Substitutions in an antibody Fv designed against a plasmid maintenance system killer protein

The target was a bacterial plasmid maintenance system killer protein. Its binding site combined several loops with neighboring strands and part of a helix near the N terminus.

Target sequence: MIINFADKVTEDIFNGLDSKAARSVPQTIWRTAVRKLDMINAAAEIRDLRVPPANRLEKLKGNLSDFYSIRINDQYRIIFRWNNHNAEDVLITDYH

Starting Fv sequence: VH: QVQLQESGPGLVKPSETLSLTCTVSGFSISRYNSHWVRQAPGKGLEWLGVIKSSGGALYNTPFTSRLTISVDTSKNQFSLKLSSVTAADTAVYYCARSEGLAYDHWGQGTLVTVSS VL: EIVLTQSPDFQSVTPKEKVTITCRASQSVSTILHWYQQKPDQSPKLLIKHASFLQSGIPSRFSGSGSGTDFTLTINSLEAEDAATYYCQQTSASPVTFGQGTKLEIK

This is the structural model for those sequences.
């Protein structure tokens, strides 16, 4: 279950709000982003996010080593911490 | 009320170990990543390292051989030990926590002077 | 290591003017860049997180923008209390790095 978001953009997109903040992410990816966020919110265990394989679930390294990543497309991903069945600090970000 | 407070000696002799403690209140240290950052007089901010909520530490490259960051969860404290200090280690030392990768709360800072 | 280069290093400004400070990263940090204000003899204070999101309690005259390598902090109507040094910070990669700082003074 998602406990909190790291920014207002991700929160507004998850809640279906067409805000100025949400528009900093291309509207063309919003439907996919919401679907991936719904997967994170519904997951009981981190390994549930291995399916579908297109998620490309990975654990990040360095100062992001507390974070997992799932893919939205070639340019965008969702990163989040995972703790006791919950996702924390959920953030839509680009790969660049 | 989230608070962080640095404590420790303000004067350290060259070649000795600088030792500081950050005492936190208003949150559990085991829930957040905790950082040390320093600032030499009149200079910019330099990240020293982090102790993660998961228990692992990462250090900035120049400090990997001299720096230890540790945590005491029972006291809600984390610590810095910097060995073999020189005058170049004179700085204000800050502790900080991160949430969502930003450092949202900082201690007041404590000046440590390395001098004979 | 990701180097953050701020511009300008120093600016003397008249109250009520618009101030723009830039931060350029040596490689992409996505939106994982934050802005801090530091007044003399004080600790840094978080202003903007994740390039553009105003921290709770920060006046709305502060705003941020950018993604990737080019970021901007804007103060839309400078007030006397905004005289300070401003730092950008990336937390996208280890080691965590800060810009060199931009000092604002009031004319």

All structures were predicted, and each effect was derived by comparing computed complexes rather than by measurement. Antibody residues are marked HC (heavy chain) or LC (light chain) and numbered sequentially along each chain; unmarked residues belong to the target. In the starting model, HC N33, HC K52 and HC L101 engaged the G62–F67 stretch, LC S30 hydrogen-bonded to T93 and D94, and LC F53 rested against D7 and V9. Each round modified the best design so far, termed the parent sequence.

1. LC S92F, compared with the starting sequence, was predicted to enhance affinity greatly. The serine in CDR-L3 had only grazed N63 and L64, whereas phenylalanine packed against Y95, probably burying more nonpolar surface. Elsewhere, HC E99 gained a salt bridge to R81 and HC R31 lost one to E88. The substitution was carried forward.

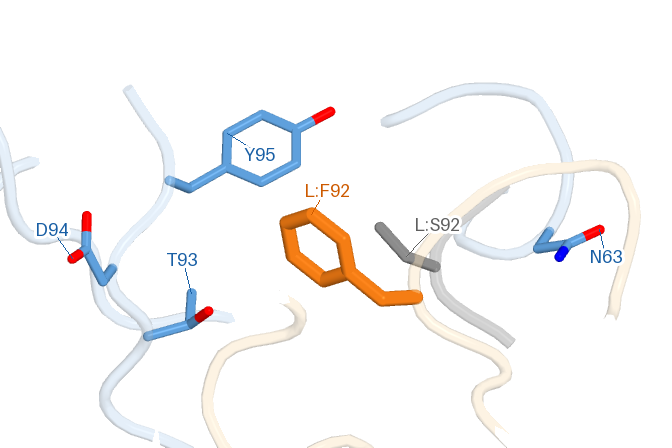
LC S92F is shown near N63, T93, D94 and Y95, with the old side chain gray, the new one orange and target residues blue. Only one of the repeated predictions is pictured each time, with dashes for its possible hydrogen bonds; the text goes by what most predictions agree on, which may be fewer bonds.

2. It seemed that LC T91F with LC F92Y left predicted affinity much lower. LC F91 packed against N63 and L64, which threonine had scarcely reached, but LC Y92 kept only a glancing contact with Y95. Adjacent aromatic rings may have crowded CDR-L3, or the added hydroxyl may have fitted poorly. The parent sequence was retained.

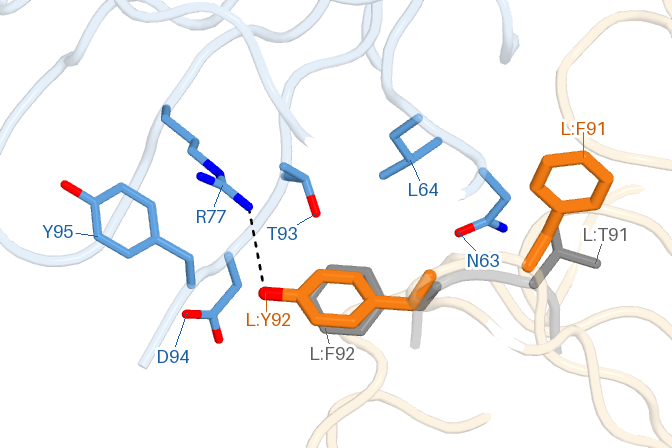
LC T91F and LC F92Y are shown with target N63, L64, R77 and Y95.

3. In the modelled complex, the LC S52N variant bound less favorably than the parent sequence and was set aside. This CDR-L2 serine had lightly touched the helix residue K8, and asparagine made no persistent target contact. So small a change in contacts did not readily explain the decline.

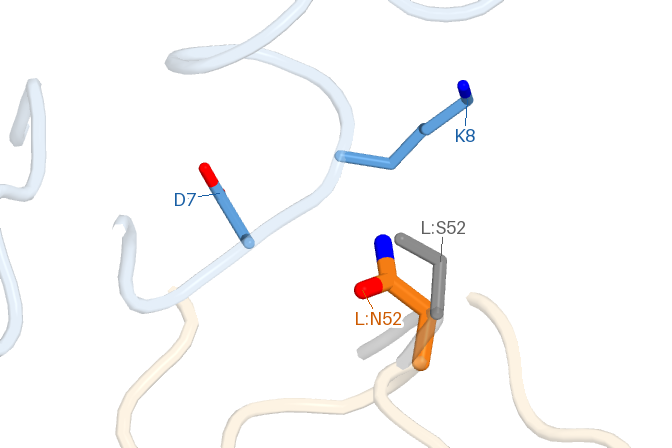
LC S52N is shown with target D7 and K8.

4. LC S52Y with LC F92S seemed to hurt predicted binding severely. The variant could not be placed reliably on the target and was dropped. Removing the ring that had met Y95 probably undid the gain of round 1, and a bulky tyrosine near K8 may have added a penalty of its own.

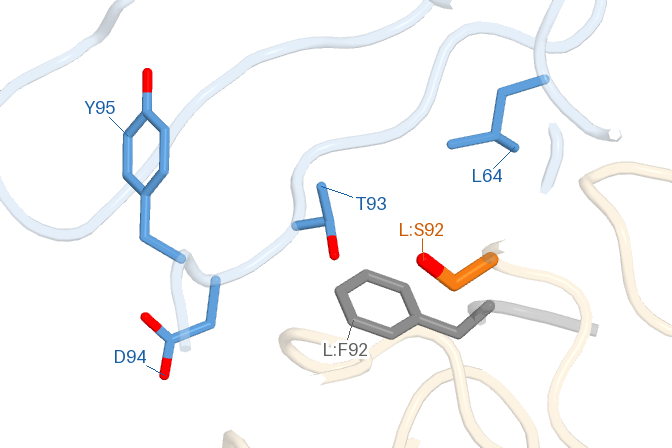
LC F92S is shown with target L64, T93, D94 and Y95.

5. LC A93P was predicted to reduce affinity sharply relative to the parent sequence, which was kept. The alanine backbone had hydrogen-bonded to N63, and the variant had no dependable binding orientation. Proline lacks an amide hydrogen and restricts backbone geometry, either of which could have disrupted this part of CDR-L3.

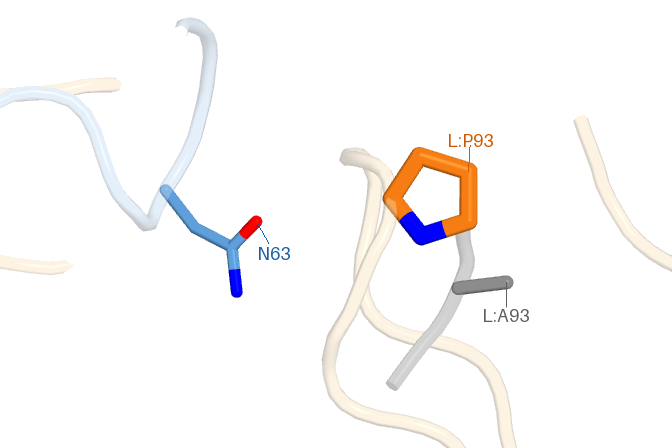
LC A93P is shown with target N63.

6. LC F53T appeared to leave computed affinity higher. Phenylalanine in CDR-L2 had lain against A6, D7 and K8; threonine still met D7 and K8 and added a hydrogen bond to the K8 backbone. A small hydroxyl-bearing side chain plausibly suited this polar patch better. The HC G100 backbone also gained a hydrogen bond to D89, while HC E99 lost its salt bridge to R81. The variant became the parent sequence.

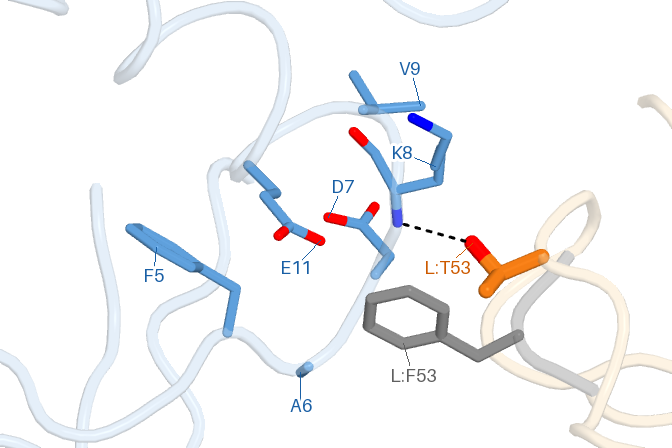
LC F53T is shown with target A6, D7, K8 and V9.

7. As modelled, the variant carrying HC G100Y and HC L101V bound far less favorably than the parent sequence. In CDR-H3, glycine had supplied the backbone hydrogen bond to D89, and leucine had packed against L64 and F67. No trustworthy arrangement emerged for the variant, so crowding by tyrosine and the shorter reach of valine remained only possibilities. Neither substitution was kept.

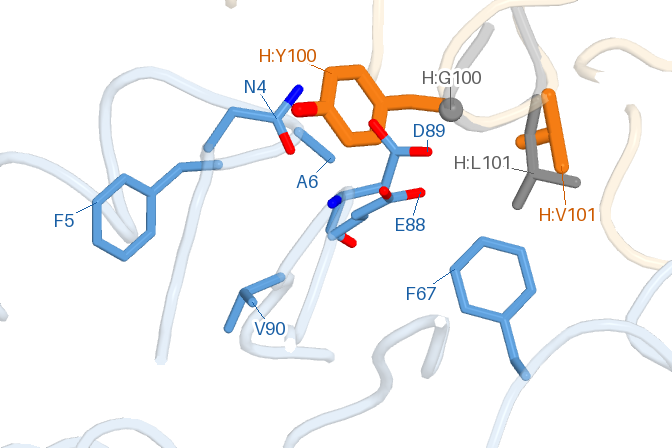
HC G100Y and HC L101V are superimposed on the parent pose, with target A6, F67, E88 and D89.

8. LC H50M seemed to hurt predicted binding and was not adopted. Histidine in CDR-L2 had contacted A6, D7 and L91. Methionine retained the two nonpolar partners but lost D7, as did LC T53, and the HC G100 hydrogen bond to D89 disappeared. A compact polar ring may have better matched this partly charged, partly hydrophobic surface.

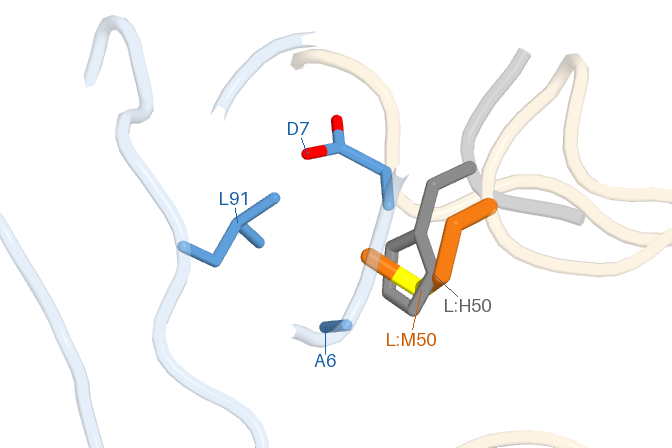
LC H50M is shown with target A6, D7 and L91.

9. HC N33Q, compared with the parent sequence, was predicted to reduce affinity greatly. The CDR-H1 asparagine had hydrogen-bonded to D66, and with glutamine the complex could not be modelled with confidence. Because both residues carry an amide, the extra methylene probably spoiled a closely spaced interaction. Asparagine was retained.

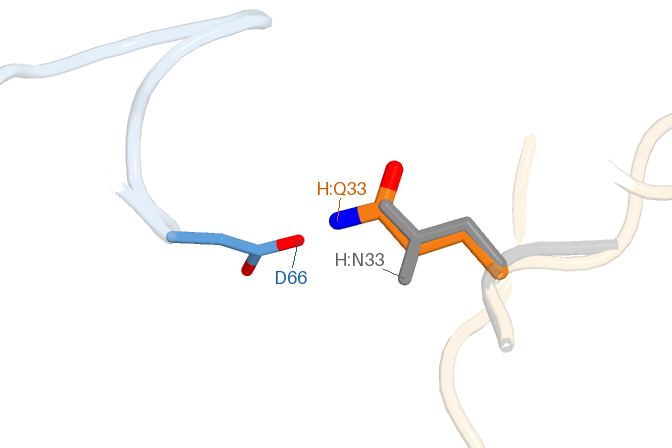
HC N33Q is superimposed on the parent pose, with target D66.

10. Together, HC S53N, HC S98E and LC F92M appeared to raise predicted affinity. HC position 98 in CDR-H3, previously without a stable partner, formed a salt bridge with R81. HC position 53 in CDR-H2 lost its faint contact with R81, and LC M92 packed against Y95 as phenylalanine had. The new charge pair was a plausible source of the gain, although it was not tested alone. All three substitutions were carried forward.

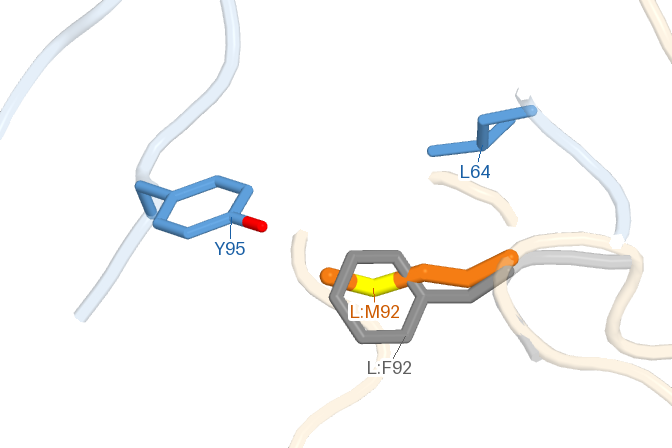
LC F92M is shown with target L64 and Y95.

11. In the computed complex, the variant with HC E98W and LC H50Y bound less favorably than the parent sequence. Tryptophan exchanged the R81 salt bridge for packing against N63, while tyrosine kept the histidine's partners and added a hydrogen bond to D89. The Fv shifted, and D66 lost its bonds to HC N33 and HC K52. The larger rings may have gained local contacts at the expense of overall fit, but their effects were not separated. Both were discarded.

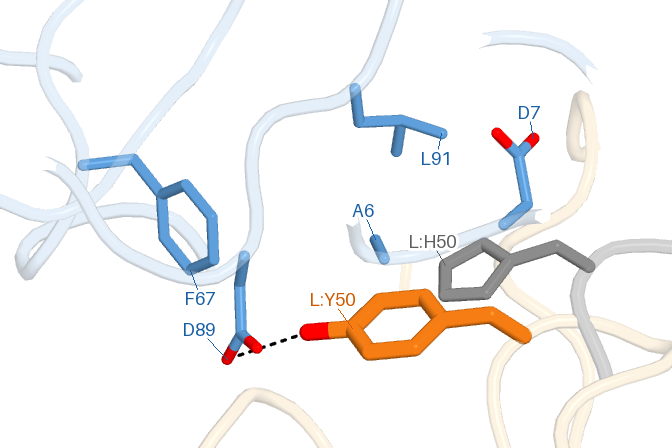
LC H50Y is shown with target A6, D7, D89 and L91.

12. LC M92F seemed to matter little for predicted binding. Both side chains lay against Y95, although LC S30 lost its hydrogen bond to T93 in the variant. The position apparently needed hydrophobic bulk more than aromaticity, which suggested that the gain in round 10 arose in the HC. Methionine stayed in the parent sequence.

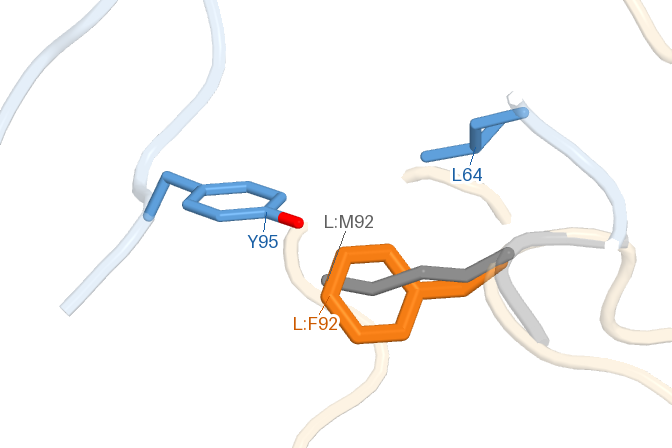
LC M92F is shown with target L64 and Y95.

13. HC N53S with HC G100A was predicted to enhance affinity over the parent sequence. The restored serine brushed R81 again, and alanine packed against A6 and D89, which glycine had by then only skimmed. The added methyl group may have filled a small gap, though neither substitution was isolated. Both were carried forward.

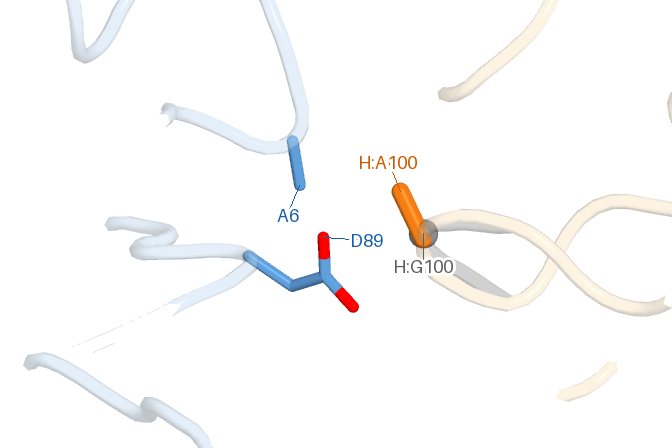
HC G100A is shown with target A6 and D89.

14. It seemed that LC T53V left computed affinity much lower. Valine, similar to threonine in shape, stayed against D7 but lost the hydrogen bond to the K8 backbone. The salt bridge between HC K52 and D66 and the packing of HC A100 were also lost. Taken with round 6, this pointed to the hydroxyl, rather than small size alone, as the useful feature. Threonine was retained.

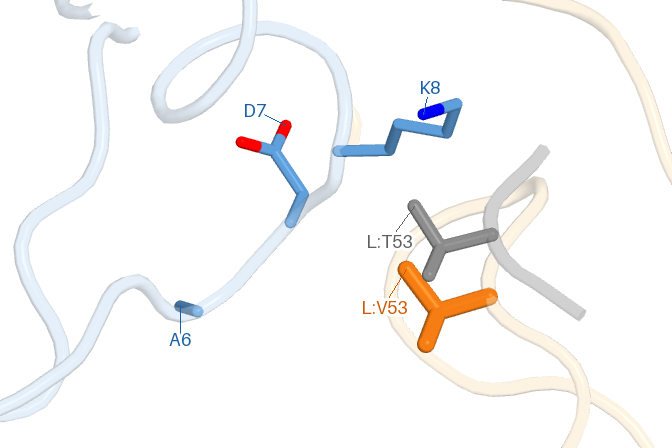
LC T53V is shown with target A6, D7 and K8.

15. In the model, the HC L101T variant bound less favorably than the parent sequence and was not kept. Leucine had spanned L64 and F67, whereas threonine reached only F67. The shorter, more polar side chain probably covered this hydrophobic patch less well.

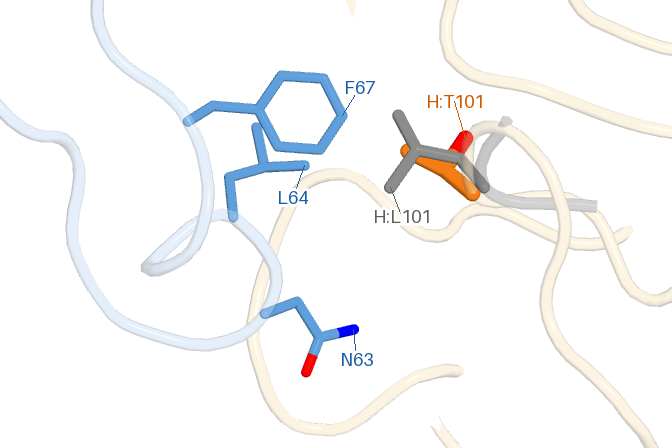
HC L101T is shown with target N63, L64 and F67.

The best design overall came from round 13 and differed from the start by HC S98E, HC G100A, LC F53T and LC S92M. It was predicted to bind far more favorably than the starting Fv, and its interface was modelled with confidence.

Final Fv sequence: VH: QVQLQESGPGLVKPSETLSLTCTVSGFSISRYNSHWVRQAPGKGLEWLGVIKSSGGALYNTPFTSRLTISVDTSKNQFSLKLSSVTAADTAVYYCAREEALAYDHWGQGTLVTVSS VL: EIVLTQSPDFQSVTPKEKVTITCRASQSVSTILHWYQQKPDQSPKLLIKHASTLQSGIPSRFSGSGSGTDFTLTINSLEAEDAATYYCQQTMASPVTFGQGTKLEIK

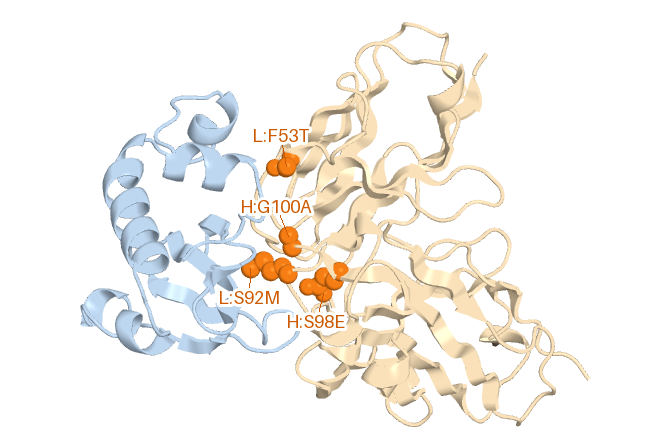
The whole final complex is shown with the target pale blue, the Fv pale orange and side chains that differ from the start as orange spheres.

Overall, the predictions favored sizeable hydrophobic side chains at two points: methionine or phenylalanine at LC 92 against Y95, and leucine at HC 101 across L64 and F67. They also favored closely fitted polar contacts, from threonine at LC 53 to the K8 backbone and from asparagine at HC 33 to D66, which also paired with HC K52. Histidine suited LC 50, between A6, D7 and L91. Alanine at HC 100 and glutamate at HC 98 were supported only in combinations, and in the final model the glutamate lay near the like-charged D66 without a clear R81 salt bridge, leaving its role uncertain. The predictions argued against proline at LC 93, a longer amide at HC 33, methionine at LC 50, larger residues at LC 52, loss of the LC 53 hydroxyl and a shorter side chain at HC 101. Large aromatic residues at LC 91, HC 98 and HC 100 also warranted caution, although each was tried only alongside another substitution.